An asparagine, its amide able both to give and to accept hydrogen bonds, stands beside a greasy patch on the helices of FliS, the flagellar secretion chaperone of Salmonella typhimurium. This surface is our target, and the binder is an antibody Fv. Every structure and binding effect described here is computed, and none has been measured.

Target sequence: MYTASGIKAYAQVSVESAVMSASPHQLIEMLFDGANSALVRARLFLEQGDVVAKGEALSKAINIIDNGLKAGLDQEKGGEIATNLSELYDYMIRRLLQANLRNDAQAIEEVEGLLSNIAEAWKQISPKASFQESR

Starting design: VH: EVQLVQSGAEVKKPGSSVKVSCKASGGKFVNLIISWVRQAPGQGLEWMGVIIILLDTINYAQKFQGRVTITADESTSTAYMELSSLRSEDTAVYYCARGDITSGGLFSGYWGQGTLVTVSS VL: NFMLTQPHSVSESPGKTVTISCTRSSGSDISSYVQWYQQRPGSAPTTVIYEDTKRASGVPDRFSGSIDSSSNSASLTISGLKTEDEADYYCQSWDSDLKEWVFGGGTKLTVL

Binder residues carry VH or VL, and residues without a prefix belong to FliS. Numbering runs sequentially along each chain, not by an antibody scheme. Each step edits the reference, the best design so far, which at first is the starting design.

Step 1 makes VH T102I and VH G105D in CDR-H3, where the threonine rests on A71 and G72 and the glycine grazes L27. We need a binder at least as good as the reference. Does this one clear that bar?

Result: No, it is predicted to fall far short. No reliable bound structure emerges, so contacts cannot explain the loss.

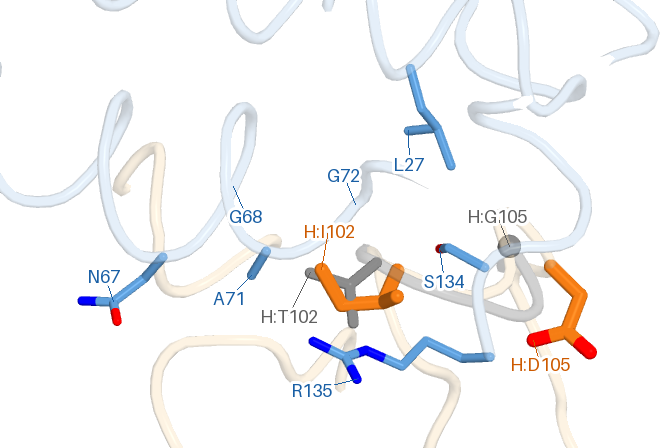
VH T102I and VH G105D near L27, A71 and G72, with old side chains gray, new ones orange and target residues blue. Dashes in these pictures mark polar contacts in a single prediction; a bond that most other predictions lack is treated as absent in the text.

Step 2 makes VH N31R in CDR-H1, replacing an asparagine that only brushes N67. Can this variant out-bind the reference?

Result: Yes, by a wide predicted margin, and it becomes the reference. The arginine lies against N67 and hydrogen-bonds to it, while the binder shifts and VH K28 loses its own bond there. The longer side chain probably reaches an amide that asparagine could scarcely engage.

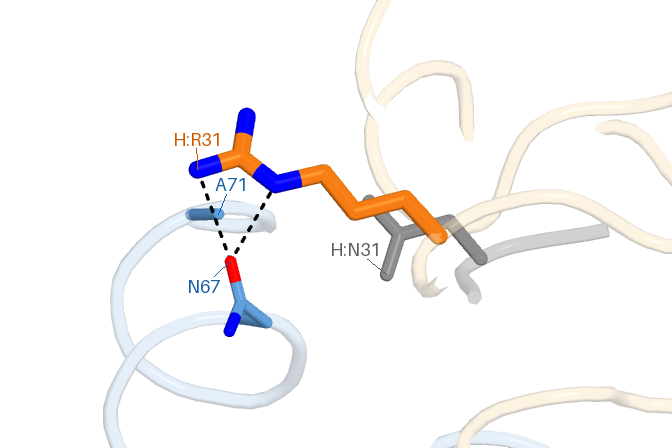
VH N31R beside N67 and A71.

Step 3 combines VH I101T, VH G104Y and VL Y33F. The isoleucine sits against L27 and L31, the glycine skims P24, and the tyrosine covers S21 and P24. With these swapped in, does the binder hold FliS any differently?

Result: Yes, it loses much of its predicted hold. In a shifted pose, VH T101 bonds to the N67 backbone, VH Y104 reaches L27 and I28, and VL F33 lies along E16 to M20. Giving up a nonpolar contact with the leucines may outweigh these gains.

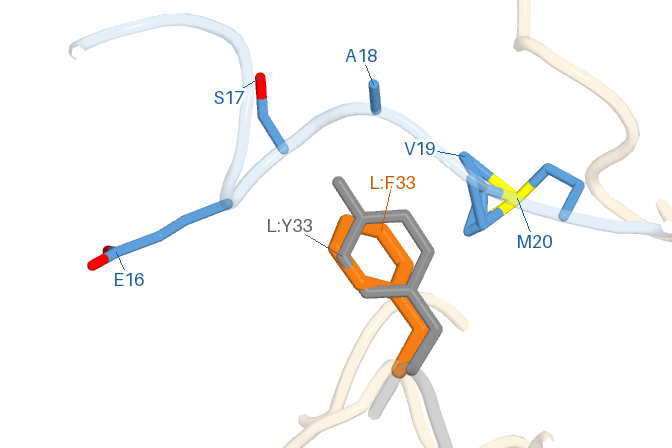
VL Y33F along E16 to M20, with the old binder laid onto the new pose.

Step 4 brings VH T102Y, VH L106A and VL Y33L. The threonine meets A71, the leucine grazes S23, and the tyrosine contacts S21 and P24. Do these edits raise, lower or preserve binding?

Result: They lower predicted binding sharply. VH Y102 bonds to the backbone of N67, G68 and G72, VH A106 skims V19 and M20, and VL L33 keeps P24. The binder moves, perhaps to accommodate the new ring, and VH L54 loses its backbone bond to K60.

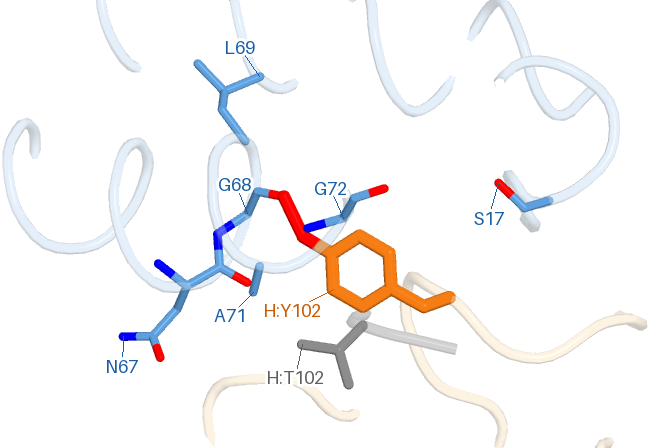
VH T102Y among N67, G68, A71 and G72.

Step 5 pairs VH I52V with VH G104S. The CDR-H2 isoleucine presses on L27 and M30, while the glycine just reaches P24. Is this variant a poorer binder than the reference?

Result: Yes, it is modelled as poorer. The pose changes, leaving the valine only grazing S21, L27 and M30, and the serine brushing S17. Removing a carbon plausibly loosens the fit against the hydrophobic patch, though the serine may share the blame.

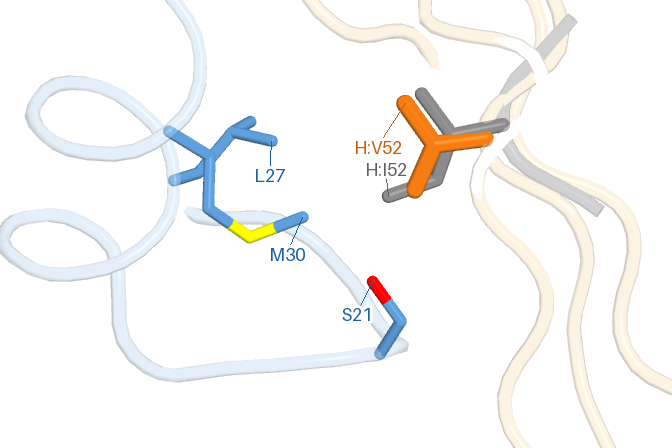
VH I52V near S21, L27 and M30.

Step 6 makes VL D29I, VL I30G and VL W94F. Neither CDR-L1 residue has a lasting target contact, and the CDR-L3 tryptophan lightly touches A22 and S23. Is the variant worth pursuing?

Result: Yes, it is predicted to bind slightly better, and all three edits enter the reference. VL G30 makes a backbone hydrogen bond to R135, VL I29 brushes that residue, and VL F94 settles on A22. A more flexible loop or a smaller ring could each help.

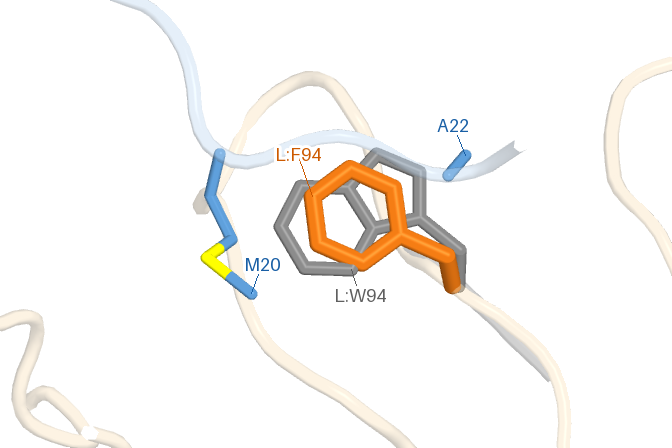
VL W94F beside M20 and A22, with the old binder laid onto the new pose.

Step 7 introduces VH G104E and VH F107L. The glycine skims P24, and the phenylalanine has no regular partner on FliS. Does this variant at least match the reference?

Result: No, its computed binding falls far below. Neither new residue engages the target steadily, yet the binder shifts, parting VH T102 from G72 and VL F94 from A22. The damage may be indirect, through the shape of CDR-H3.

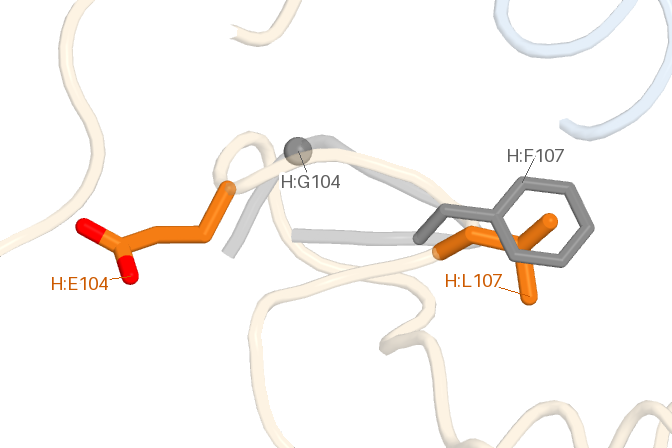
VH G104E and VH F107L, with the old binder laid onto the new pose and no target residue close enough to draw.

Step 8 joins VH T57A, VH L106P and VH F107L. The threonine grazes M30, the leucine leans on M20, and the phenylalanine lacks a stable contact. Can this combination out-bind the reference?

Result: No, it is expected to fall short. VH A57 brushes A18 and V19, while VH P106 and VH L107 find no consistent partner. Losing the leucine's contact with M20 may contribute, but the edits cannot be judged separately.

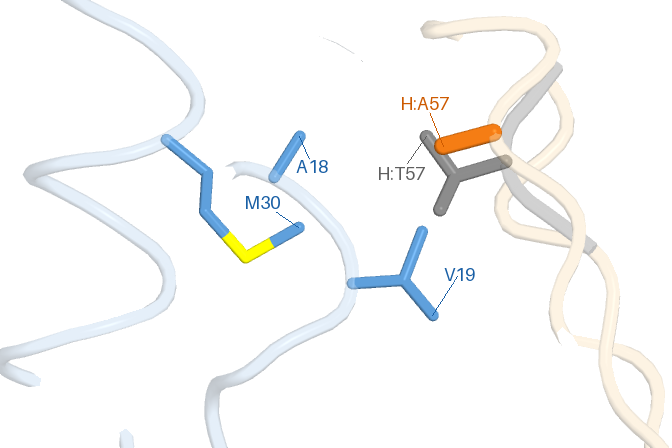
VH T57A near A18, V19 and M30.

Step 9 makes VH R31N, replacing the arginine that hydrogen-bonds to N67 with the original asparagine. Does the binder's grip change?

Result: Yes, the predicted grip is far weaker. The asparagine scarcely reaches N67, the pose shifts, and VH I52 leaves M30. VH K28 regains its bond to N67, which apparently cannot substitute for the arginine. This single edit mirrors step 2.

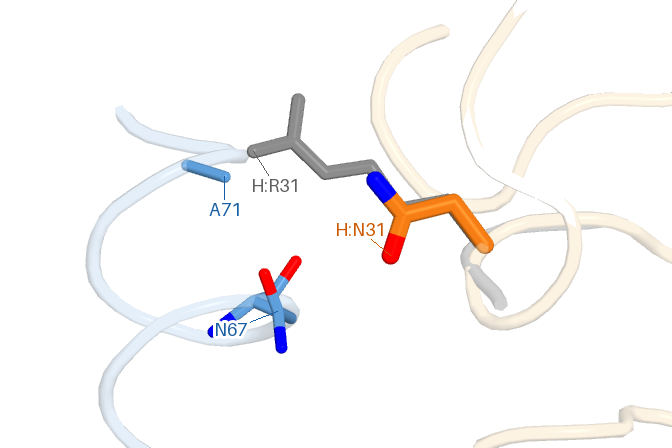
VH R31N beside N67 and A71.

Step 10 considers VH T102L alone, at the threonine lying against A71 and G72. Does it raise, lower or preserve binding?

Result: It lowers computed binding. The leucine keeps A71 and gains a backbone hydrogen bond to S134, but loses G72 as the binder moves. Alanine and glycine leave the helix backbone exposed, and a compact threonine probably fits that shallow surface better than a larger side chain.

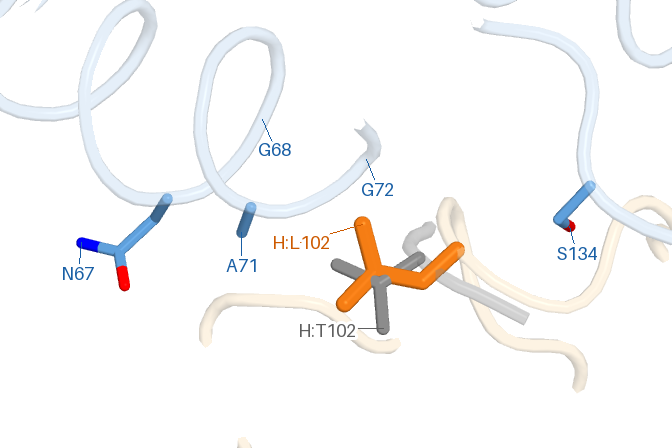
VH T102L near A71, G72 and S134.

Step 11 couples VH V30S with VH D56E. The valine rests against N67, and the aspartate is at the edge of contact with K60. Is this a poorer binder than the reference?

Result: Probably, though the prediction leaves some doubt. The longer glutamate forms a salt bridge with K60, but the serine only grazes N67 and VH I52 leaves M30. Surface charge pairs compete with water, so this one may not repay the lost packing.

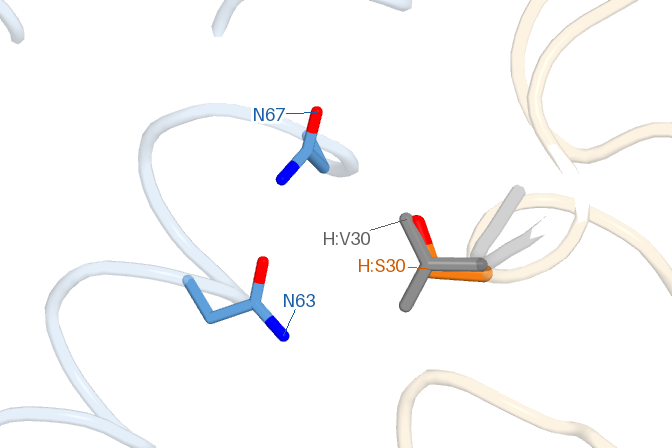
VH V30S beside N63 and N67.

Step 12 makes VH T57L, VL Y33L and VL F94Y. The threonine skims M30, the tyrosine covers S23 and P24, and the phenylalanine meets A22. Is this variant worth taking further?

Result: No, it is predicted to bind worse. VH L57 and VL Y94 both contact M20, the tyrosine also bonding to its backbone, and VL L33 touches S23 and F131. The cost may lie in VL position 33 releasing P24 and VH I52 releasing M30.

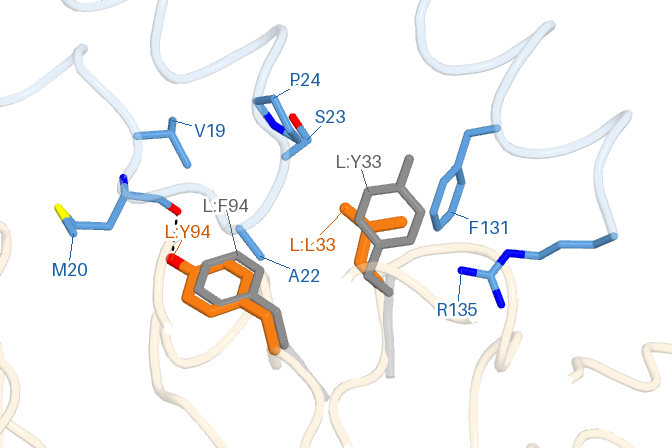
VL Y33L and VL F94Y among M20, A22, S23, P24 and F131.

Step 13 pairs VH L106P with VH G109A. The leucine sits on M20, while the glycine has no steady hold on FliS. Does this variant clear the bar set by the reference?

Result: Yes, it is predicted to surpass it, and both edits are carried forward. The proline nestles against S23 and P24, VH R31 gains A71, and VH I101 gains G68. VH A109 still has no regular partner. Both edits restrict backbone motion and may steady CDR-H3. The same proline belongs to a losing variant in step 8, so its companions seem to matter.

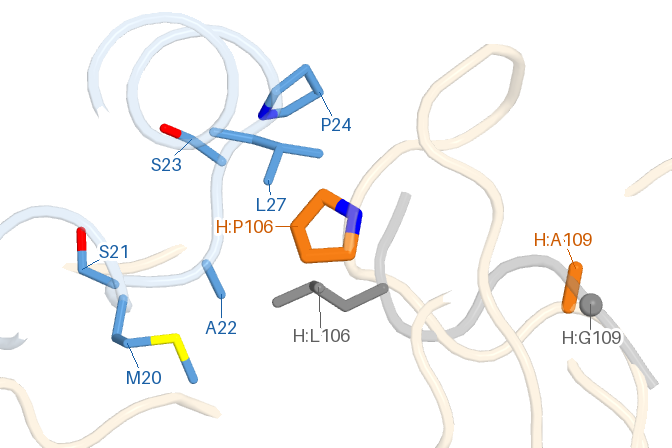
VH L106P and VH G109A with M20, S23, P24 and L27.

Step 14 combines VH L54Y, VL G30Q and VL F94M. The leucine lies among N63, I64 and N67 with a backbone bond to K60, the glycine bonds to R135, and the phenylalanine touches M20 and A22. Can this variant beat the reference?

Result: No, predicted binding drops steeply, and no trustworthy pose remains to inspect. Disturbing several anchors together may be more than the interface tolerates.

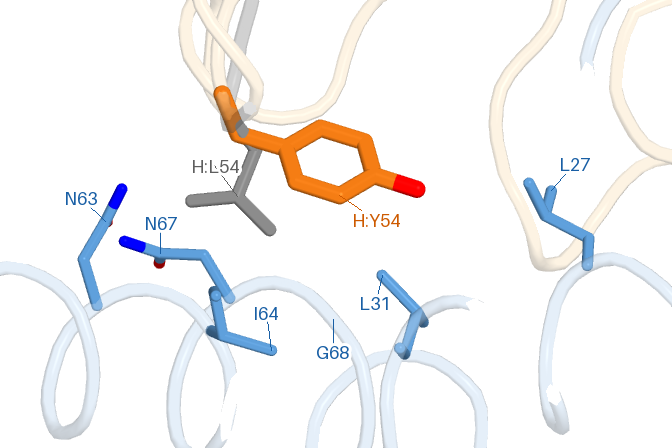
VH L54Y near L31, N63, I64 and N67.

Step 15 swaps in VH R31Q and VL F94Y. The arginine bonds to N67 and also reaches A71, while the phenylalanine spans M20 and A22. Does the binder hold on any differently?

Result: Yes, its modelled hold weakens. The glutamine bonds to the N67 backbone but lacks the arginine's packing, and the tyrosine keeps only A22. As the pose shifts, VH P106 and VL E51 leave P24. A hydrogen bond alone may not replace the long arginine side chain.

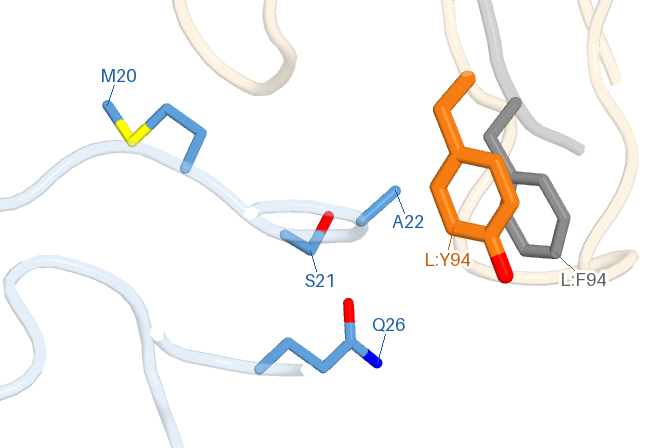
VL F94Y beside M20, S21, A22 and Q26.

Step 16 considers VH T102N and VL F94S. The threonine contacts A71, and the phenylalanine lies over M20 and A22. Does binding rise, fall or stay level?

Result: It is predicted to fall a long way. The asparagine bonds to the G68 backbone and touches G72, while the serine meets S21. In the altered pose, VH R31 loses its packing and bonds to the N67 backbone instead. Removing the ring from a nonpolar surface plausibly helps unseat the binder.

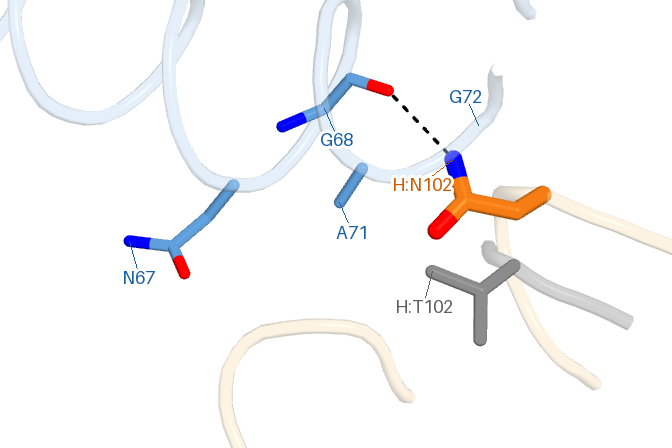
VH T102N near N67, G68, A71 and G72.

Step 17 makes VH V50F, VH F107N and VL K99L. The valine touches M20, the phenylalanine now rests on P24, and the lysine has no persistent contact. Is the variant a poorer binder?

Result: Yes, it is computed to be far poorer. The binder slides toward the target's N-terminus. VH F50 meets S14, V15 and A18, VH N107 bonds to the A18 backbone, and VL L99 finds Q12 and V15. These gains seem a poor trade for pulling VH I33 off L27 and VH I52 off M30.

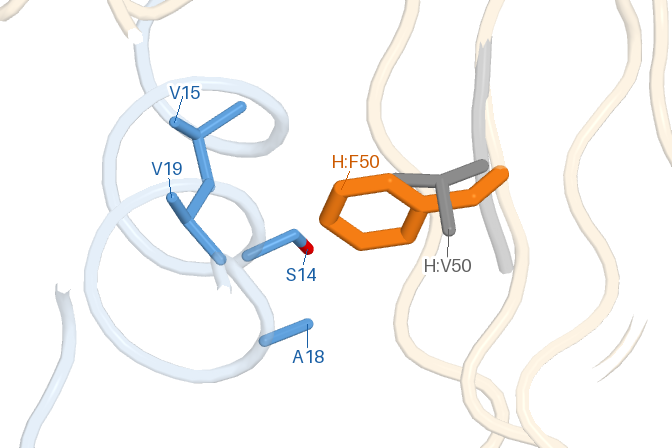
VH V50F by S14, V15, A18 and V19, with the old binder laid onto the new pose.

Step 18 makes VH V30H, at the valine that leans on N67. Is it worth pursuing for binding?

Result: No, it is expected to bind worse. The histidine both contacts and hydrogen-bonds to N67, but VH R31 loses its packing on N67 and A71, and VH L54 its bond to K60. The ring probably crowds neighbours that already serve this site well.

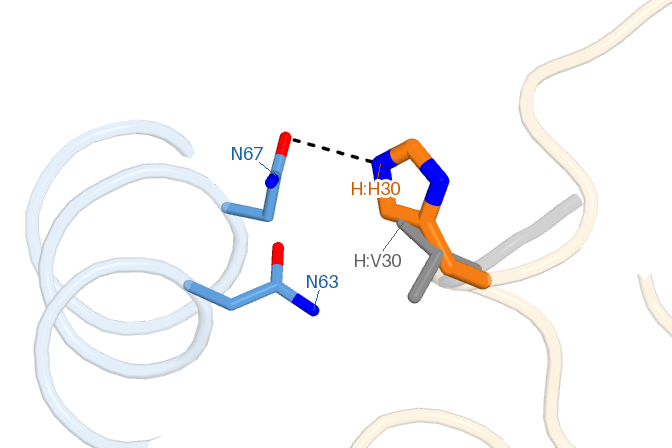
VH V30H beside N63 and N67.

The best design is the reference from step 13, predicted to bind far better than the start and to form a well-defined interface. It carries VH N31R, VH L106P, VH G109A, VL D29I, VL I30G and VL W94F.

Final design: VH: EVQLVQSGAEVKKPGSSVKVSCKASGGKFVRLIISWVRQAPGQGLEWMGVIIILLDTINYAQKFQGRVTITADESTSTAYMELSSLRSEDTAVYYCARGDITSGGPFSAYWGQGTLVTVSS VL: NFMLTQPHSVSESPGKTVTISCTRSSGSIGSSYVQWYQQRPGSAPTTVIYEDTKRASGVPDRFSGSIDSSSNSASLTISGLKTEDEADYYCQSFDSDLKEWVFGGGTKLTVL

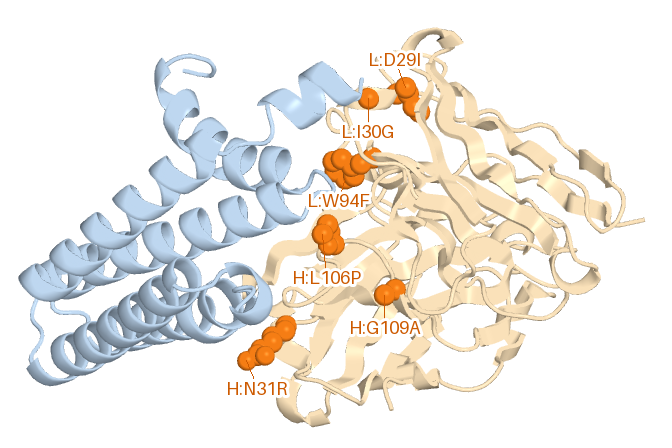
The whole final complex, with FliS pale blue, the binder pale orange and side chains that differ from the start as orange spheres.

The predictions favor, most clearly, arginine at VH 31 to lie along N67 and hydrogen-bond to it, with a compact valine beside it at VH 30. They favor aliphatic side chains at VH 33, 50, 52, 54, 55 and 101 over the greasy surface of M20, L27, M30, L31 and I64, and a small threonine at VH 102 against A71.

Around M20 to P24, the favored design presents rings: VH P106, VH F107, VL Y33 and VL F94. It holds R135 through backbone bonds from VL G30 and VL S32 and a salt bridge from VL D52. Support for these positions is less direct, coming from grouped edits or modelled contacts alone.

The predictions argue against enlarging VH 102, shortening VH 31 or thinning the hydrophobic contacts. Every variant replacing glycine at VH 104 also loses, though always alongside other edits. Avoid adding a hydrogen bond or salt bridge at the expense of packing that is already in place.